Biochemist: The target is a RelE/ParE family toxin from a type II toxin-antitoxin system of Streptococcus sanguinis, possibly just one domain: MKKFNFIFDYYDKDEFLDFLDSLDGTPAGKLVRKMEFVEEYGIQESLALQWIKKIDDEMYEVRESANGLFLRVLFVKKKGDPTKYIVLWQFIKKSNKIPLKELNKARRRKKRL

The starting nanobody, numbered sequentially along its chain, is: EVQLVESGGGLVQPGGSLRLSCAASGRTDSVESMGWYRQAPGKGRELVAGINAIDGSTGYADSVKGRFTISRDNAKNTLYLQMNSLRPEDTAVYYCAFIELIFVGGRVPPRFYWGQGTLVTVSS

Structure prediction before any mutation:
Amino acid sequence: MKKFNFIFDYYDKDEFLDFLDSLDGTPAGKLVRKMEFVEEYGIQESLALQWIKKIDDEMYEVRESANGLFLRVLFVKKKGDPTKYIVLWQFIKKSNKIPLKELNKARRRKKRL
Amino acid sequence: EVQLVESGGGLVQPGGSLRLSCAASGRTDSVESMGWYRQAPGKGRELVAGINAIDGSTGYADSVKGRFTISRDNAKNTLYLQMNSLRPEDTAVYYCAFIELIFVGGRVPPRFYWGQGTLVTVSS
């Protein structure tokens, strides 16, 4: 029986859905499916398989590549609920490192939780 | 279809080292991740180390971090696990896995391709 280790919640779900709508169907579908795999397998296995990467002590990124796009979703653990993680921000990565602008946006949102 | 053959297992004393190999054949262009799992007698199969098939980044279970190193030779289509500072608790059958994520047609589980396994015994 398949069990989810946790469920993604969203800082701004409409914004996340708008991001998906800005992509072609194949990249959007692969990102959503990758996030479902991460929910199913949990943080530790997802880290070991590098479906996600740890950004700092509390923040992670989901990593998906499709049609030449490098998709990233930044998320953190929900305080007080070990079954939920909160998506803070999403973007298309254009370089080897996450631009500071994107990281700072996620950090500001994390403070407002 | 992917076929995997592990090698390099054996008997080794505590503190010793082994290098496992996993030769892959067949079509691997849809593989998202590769990894080494192990299964000790009477226990479930557990992930030991993984590598992202696209960018080569690696990850490890806490129990082996700093002692084991996963690597890949793309030219030979071979996955390796260098195991150093071996302990009796590392005794297990080690399996390599190639993991294909299925993105079409709703919620379909990942497809795992497994090797036959190679036994590692750490004993004095």

How does it sit?

Structural biologist: Its CDR3 lies along the target helix bearing Lys30, Arg33, Lys34 and Phe37. CDR1, CDR2 and the framework meet the target's Ala48 to Trp51, and CDR2 reaches Arg63. All structures here, and all judgments of whether binding rises, falls or holds, are computed rather than measured.

Biochemist: In the binder, take serine 33 to isoleucine, phenylalanine 103 to glutamate, proline 109 to glutamate and phenylalanine 112 to tyrosine. Ser33 hydrogen-bonds to target Leu49 and Trp51, Phe103 rests against target Lys30 and Arg33, and the others make glancing contacts. True or false: this mutant is predicted to bind more weakly.

Structural biologist: True, predicted binding weakens. No reliable pose emerges. Losing the serine hydroxyl and aromatic packing may both matter.

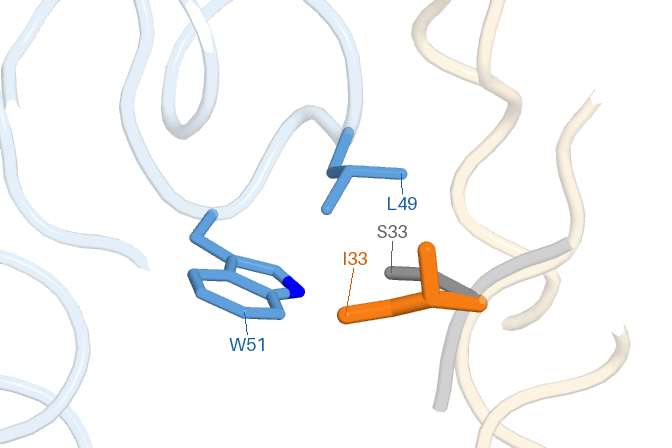
Serine 33 to isoleucine, overlaid on the parent pose near Leu49 and Trp51, with old side chains gray, new ones orange and target residues blue. These views use one predicted model apiece and draw its polar contacts as dashes; a bond that most other predictions lack is treated as absent in the text.

Biochemist: What's the verdict on glycine 59 to phenylalanine with phenylalanine 112 to tyrosine? The former skims target Leu47, Ala48 and Gln50, the latter Tyr41.

Structural biologist: Unfavourable, with weaker predicted binding and uncertain placement. Position 59 may lack room for a ring.

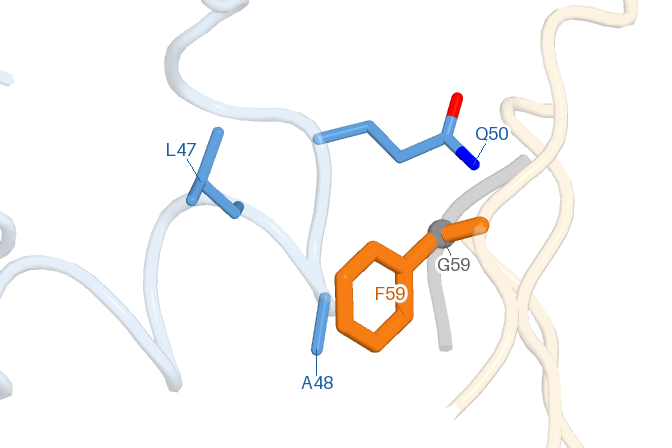
Glycine 59 to phenylalanine, near target Leu47, Ala48 and Gln50.

Biochemist: Consider aspartate 55 to tryptophan, threonine 58 to tyrosine, isoleucine 99 to glutamine and glycine 106 to asparagine. Asp55 salt-bridges to target Arg63, Ile99 touches Leu49, and the others are peripheral. Is modelled binding diminished?

Structural biologist: Yes, diminished in the prediction, with no dependable pose. Giving up both a charge pair and a hydrophobic contact could explain it.

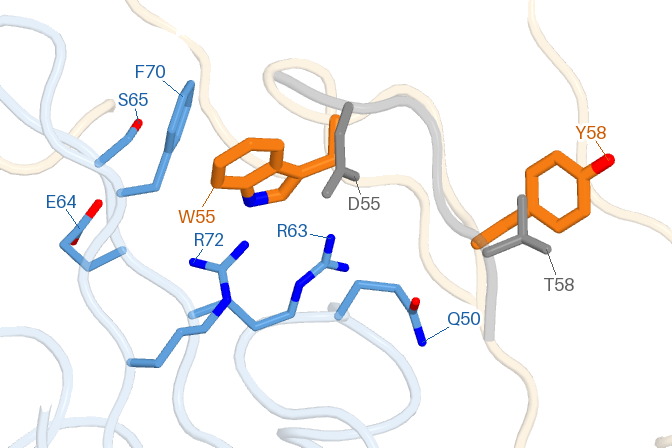
Aspartate 55 to tryptophan and threonine 58 to tyrosine, near target Gln50 and Arg63.

Biochemist: Is glycine 50 to serine with isoleucine 102 to asparagine a downgrade? Gly50 shares a backbone hydrogen bond with target Ala48; Ile102 grazes Arg33 and Phe37.

Structural biologist: Yes, a large predicted downgrade, without convincing docking. Such closely paired backbones may leave no space for a side chain.

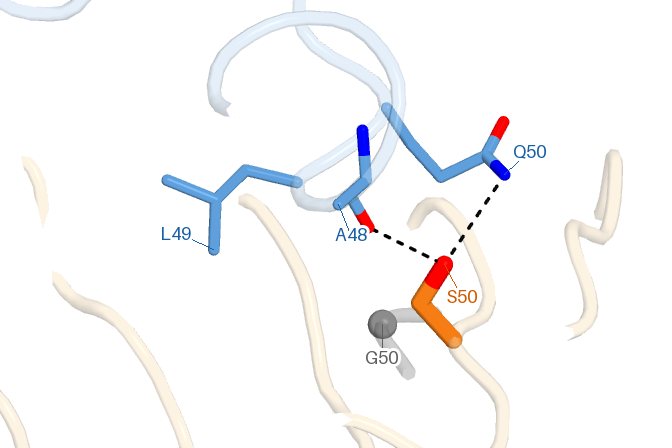
Glycine 50 to serine, beside target Ala48, Leu49 and Gln50.

Biochemist: Is the nanobody predicted to bind better with asparagine 52 to aspartate and leucine 101 to phenylalanine? Asn52 hydrogen-bonds to the target's Gln50 backbone; Leu101 nestles among Lys34, Phe37 and Trp51.

Structural biologist: No, it is predicted to bind worse, and its position is unresolved. Aspartate might sit poorly near a backbone carbonyl, but neither replacement is isolated.

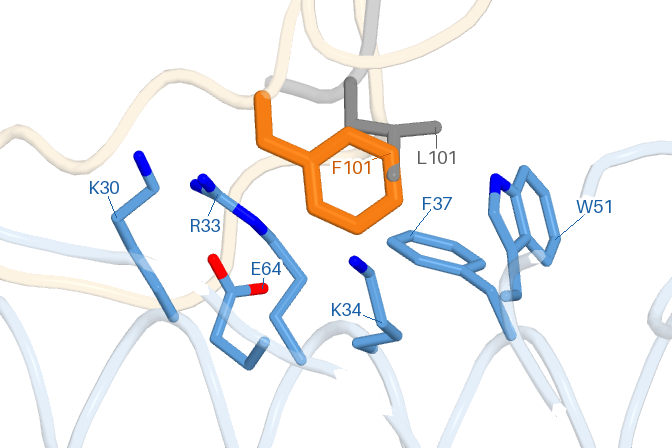
Leucine 101 to phenylalanine, among target Lys34, Phe37 and Trp51.

Biochemist: Try asparagine 52 to serine with arginine 107 to tyrosine, whose arginine salt-bridges to target Glu36. Is computed affinity lost or gained?

Structural biologist: It gains predicted affinity and becomes the parent sequence. Ser52 only brushes target Gln50, while Tyr107 lies against Lys2, Arg33, Glu36 and Phe37 and hydrogen-bonds to Glu40. The backbone bond to target Arg33 passes from binder Val108 to Gly105 and Gly106. Broader packing plausibly outweighs the lost salt bridge, though Ser52 may contribute.

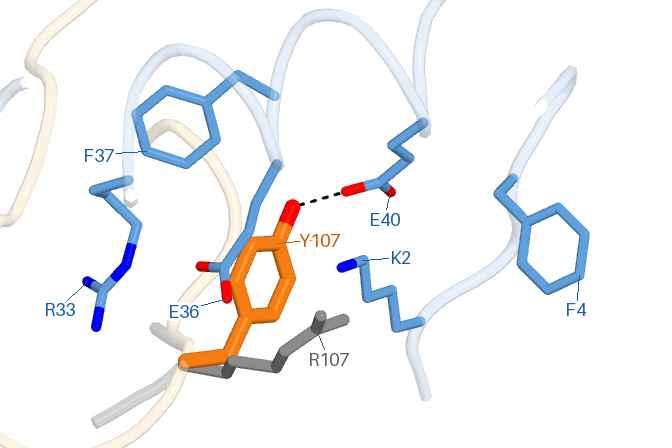
Arginine 107 to tyrosine, near target Lys2, Arg33, Glu36, Phe37 and Glu40.

Biochemist: True or false: serine 33 to threonine with leucine 101 to phenylalanine, both beside target Trp51, weakens predicted binding.

Structural biologist: True, it is modelled as weaker. Phe101 keeps leucine's partners, but Thr33 drops the bond to the target's Leu49 backbone, and binder Gly105 and Tyr107 lose contacts with Arg33. Those losses may be responsible.

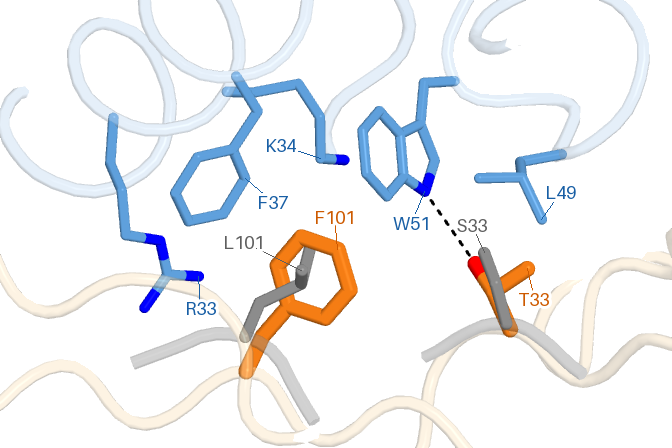
Leucine 101 to phenylalanine and serine 33 to threonine, near target Phe37, Leu49 and Trp51.

Biochemist: What's the verdict on glutamate 32 to aspartate, isoleucine 54 to methionine, leucine 101 to phenylalanine and phenylalanine 103 to methionine? Glu32 sits near the target's like-charged Glu64, Ile54 has no stable partner, and the other two line the helix.

Structural biologist: Favourable: predicted binding improves, making this the parent sequence. Asp32, still near target Glu64, salt-bridges to Lys34 and hydrogen-bonds to Trp51. Met54 reaches Arg63 and Ser65, Met103 covers Gly29, Lys30 and Arg33, and Phe101 keeps the same neighbours. Binder Ser33 lets go of Leu49. The added contacts probably help, but no single replacement earns the credit.

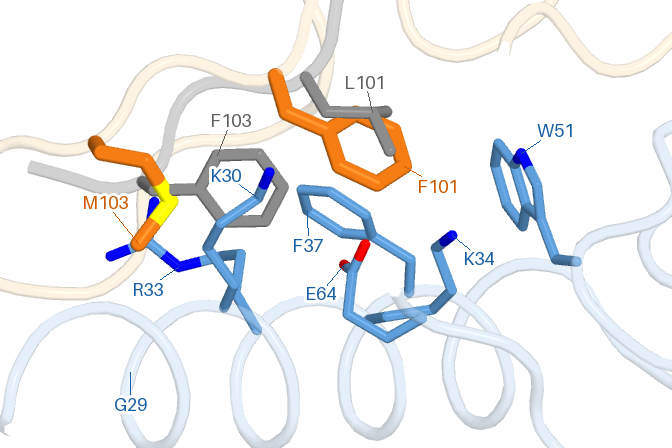
Leucine 101 to phenylalanine and phenylalanine 103 to methionine, along target Lys30, Arg33, Lys34 and Phe37.

Biochemist: Is expected binding diminished by glycine 50 to glutamate, phenylalanine 101 to proline, valine 104 to leucine and tyrosine 107 to threonine? Gly50 pairs with target Ala48, Val104's backbone bonds to Arg33, and both rings touch Phe37.

Structural biologist: Yes, greatly diminished by prediction, leaving no credible pose. The mutant removes two packing rings and probably crowds position 50.

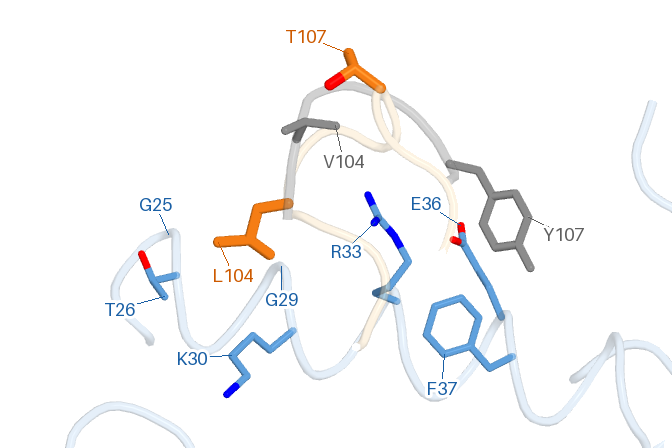
Tyrosine 107 to threonine and valine 104 to leucine, overlaid on the parent pose near target Lys30, Arg33 and Phe37.

Biochemist: Is aspartate 55 to asparagine with threonine 58 to proline a downgrade? Asp55 pairs with target Arg63; Thr58 skims Gln50.

Structural biologist: Yes, a computed downgrade. Neutral Asn55 hardly reaches Arg63, and binder Met54 and Ser57 also lose hold of it. The charge pair may anchor this loop, although proline could also distort it.

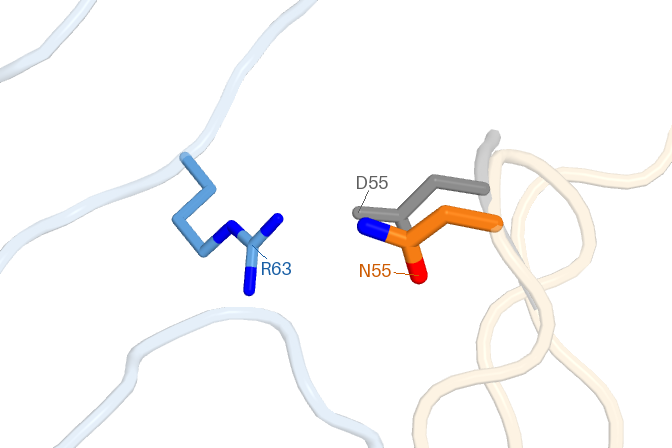
Aspartate 55 to asparagine, beside target Arg63.

Biochemist: Is predicted binding better with isoleucine 99 to phenylalanine and proline 110 to tyrosine? Ile99 contacts target Leu49 and Trp51; Pro110 contacts Phe37 and Tyr41.

Structural biologist: No, worse in the model. Phe99 keeps its partners and Tyr110 trades Tyr41 for Trp51, but binder Phe101 loses target Phe37 and Trp51. The extra rings seem to crowd it out.

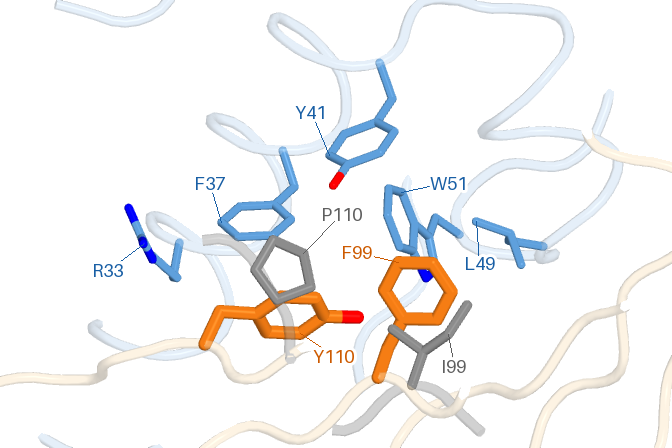
Proline 110 to tyrosine and isoleucine 99 to phenylalanine, near target Phe37, Tyr41, Leu49 and Trp51.

Biochemist: Take threonine 58 to serine, phenylalanine 101 to glutamine, methionine 103 to aspartate and tyrosine 107 to phenylalanine. Thr58 is marginal; the rest cover the target's Arg33 helix. Is modelled affinity lost or gained?

Structural biologist: Predicted affinity is lost. Gln101 bonds to the target's Lys30 backbone but leaves Lys34 and Trp51, Asp103 scarcely meets Arg33, and Phe107 retains only Glu36. Despite its charges, this helix apparently rewards nonpolar packing, and the tyrosine hydroxyl may matter.

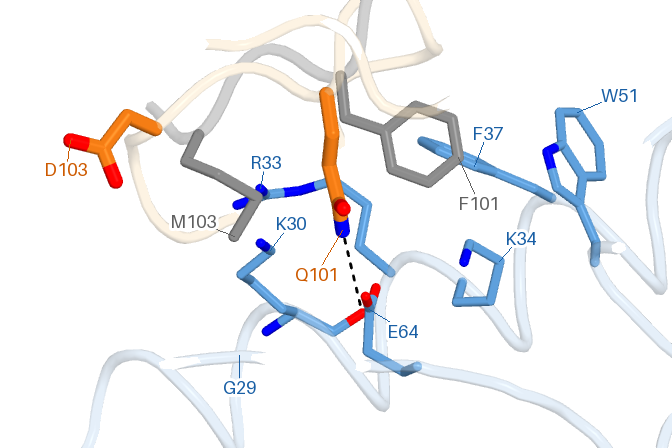
Phenylalanine 101 to glutamine and methionine 103 to aspartate, near target Lys30, Arg33, Phe37 and Trp51.

Biochemist: True or false: aspartate 32 to arginine, aspartate 55 to glutamate, serine 57 to glutamine and glycine 59 to arginine weaken computed binding. The aspartates pair with target Lys34 and Arg63, Ser57 bonds to Gln50 and Arg63, and Gly59 skims Ala48.

Structural biologist: True, it is predicted to be far weaker, with no trustworthy pose. Arg32 could repel target Lys34, and the longer CDR2 side chains may not fit.

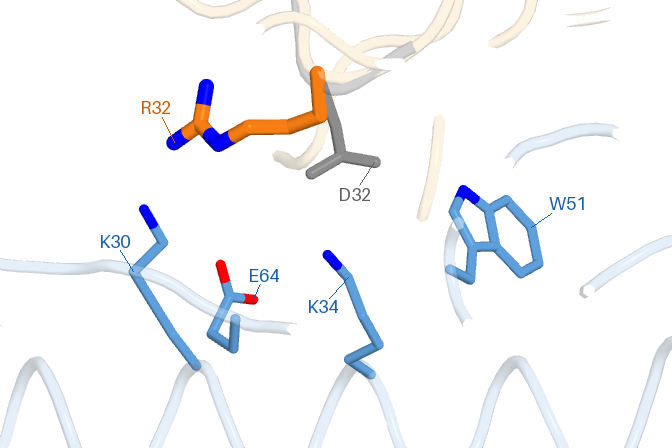
Aspartate 32 to arginine, overlaid on the parent pose near target Lys34, Trp51 and Glu64.

Biochemist: What's the verdict on isoleucine 102 to proline with proline 110 to methionine? Ile102's backbone bonds to target Arg33, and Pro110 meets Phe37 and Tyr41.

Structural biologist: Favourable, with stronger computed binding, so this becomes the parent sequence. Met110 adds target Trp51 while keeping both rings, perhaps because it flexes where tyrosine cannot. Pro102 makes no lasting contact but may reshape the loop: binder Met103 shifts to target Thr26, Tyr107 hydrogen-bonds to Arg33, and Val108 reaches Lys30.

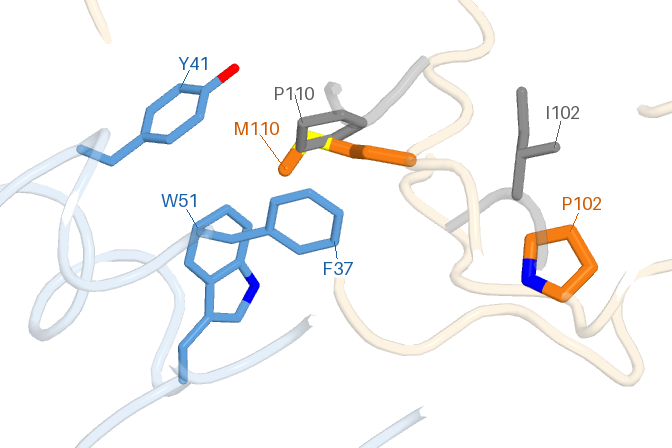
Proline 110 to methionine and isoleucine 102 to proline, near target Phe37, Tyr41 and Trp51.

Biochemist: Is modelled binding diminished by glycine 50 to leucine with glycine 59 to serine, both adjoining target Ala48?

Structural biologist: Yes, predicted binding drops sharply and docking becomes uncertain. Crowding at position 50 would fit again, though it never changes alone.

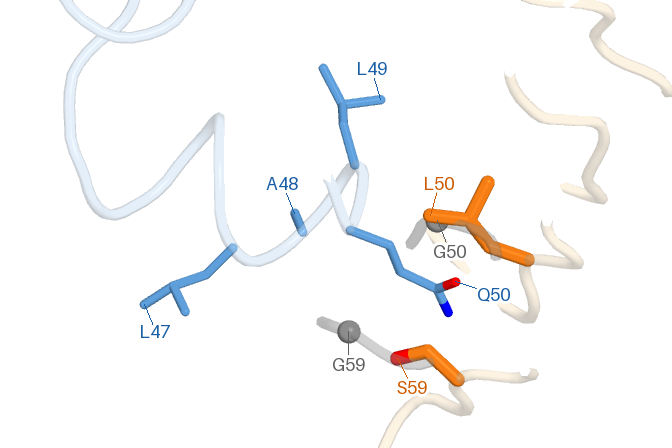
Glycine 50 to leucine and glycine 59 to serine, near target Leu47 through Gln50.

Biochemist: Is serine 33 to alanine with isoleucine 51 to methionine a downgrade? Ser33 hydrogen-bonds to target Trp51; Ile51 has no regular partner.

Structural biologist: Yes, an expected downgrade. Ala33 cannot make that bond, Met51 merely grazes target Ala48, and binder Met54 slips off Arg63. The missing hydroxyl is a plausible cause.

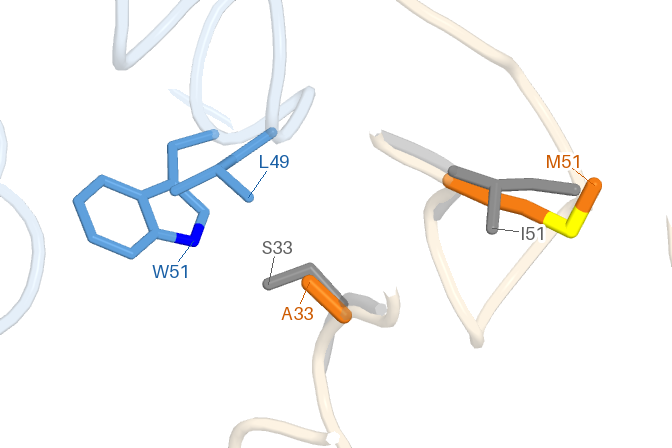
Serine 33 to alanine and isoleucine 51 to methionine, near target Leu49 and Trp51.

Biochemist: Which design is best overall?

Structural biologist: The one carrying Asp32, Ser52, Met54, Phe101, Pro102, Met103, Tyr107 and Met110: EVQLVESGGGLVQPGGSLRLSCAASGRTDSVDSMGWYRQAPGKGRELVAGISAMDGSTGYADSVKGRFTISRDNAKNTLYLQMNSLRPEDTAVYYCAFIEFPMVGGYVPMRFYWGQGTLVTVSS

It is predicted to bind far better than the start, with moderate confidence in its interface.

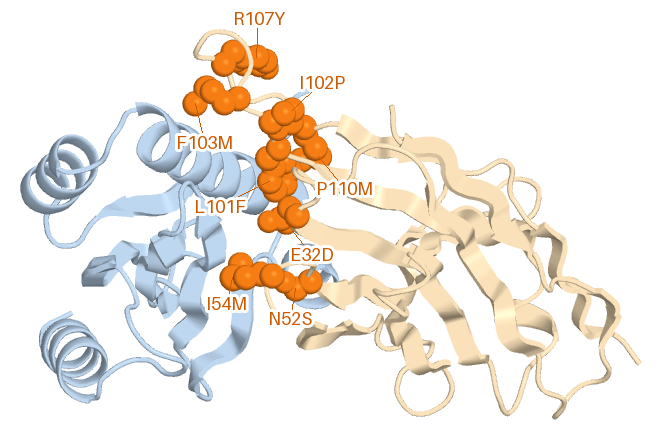
The whole final complex, with target pale blue, binder pale orange and side chains differing from the start as orange spheres.

Biochemist: What does this target want from a binder?

Structural biologist: The predictions favour hydrophobic binder residues at 99, 101 and 110 around the target's Leu49, Trp51, Phe37 and Tyr41, with Tyr107 and Val108 against Arg33. They favour aspartates at 32 and 55 for target Lys34 and Arg63, serines at 33 and 57 for hydrogen bonds, and methionine at 54 against target Arg63 to Ser65 and Phe70. They argue against side chains at binder glycines 50 and 59, polar replacements at 101 and 103, and adding rings at both 99 and 110. Since replacements always come in groups, each individual preference remains an inference.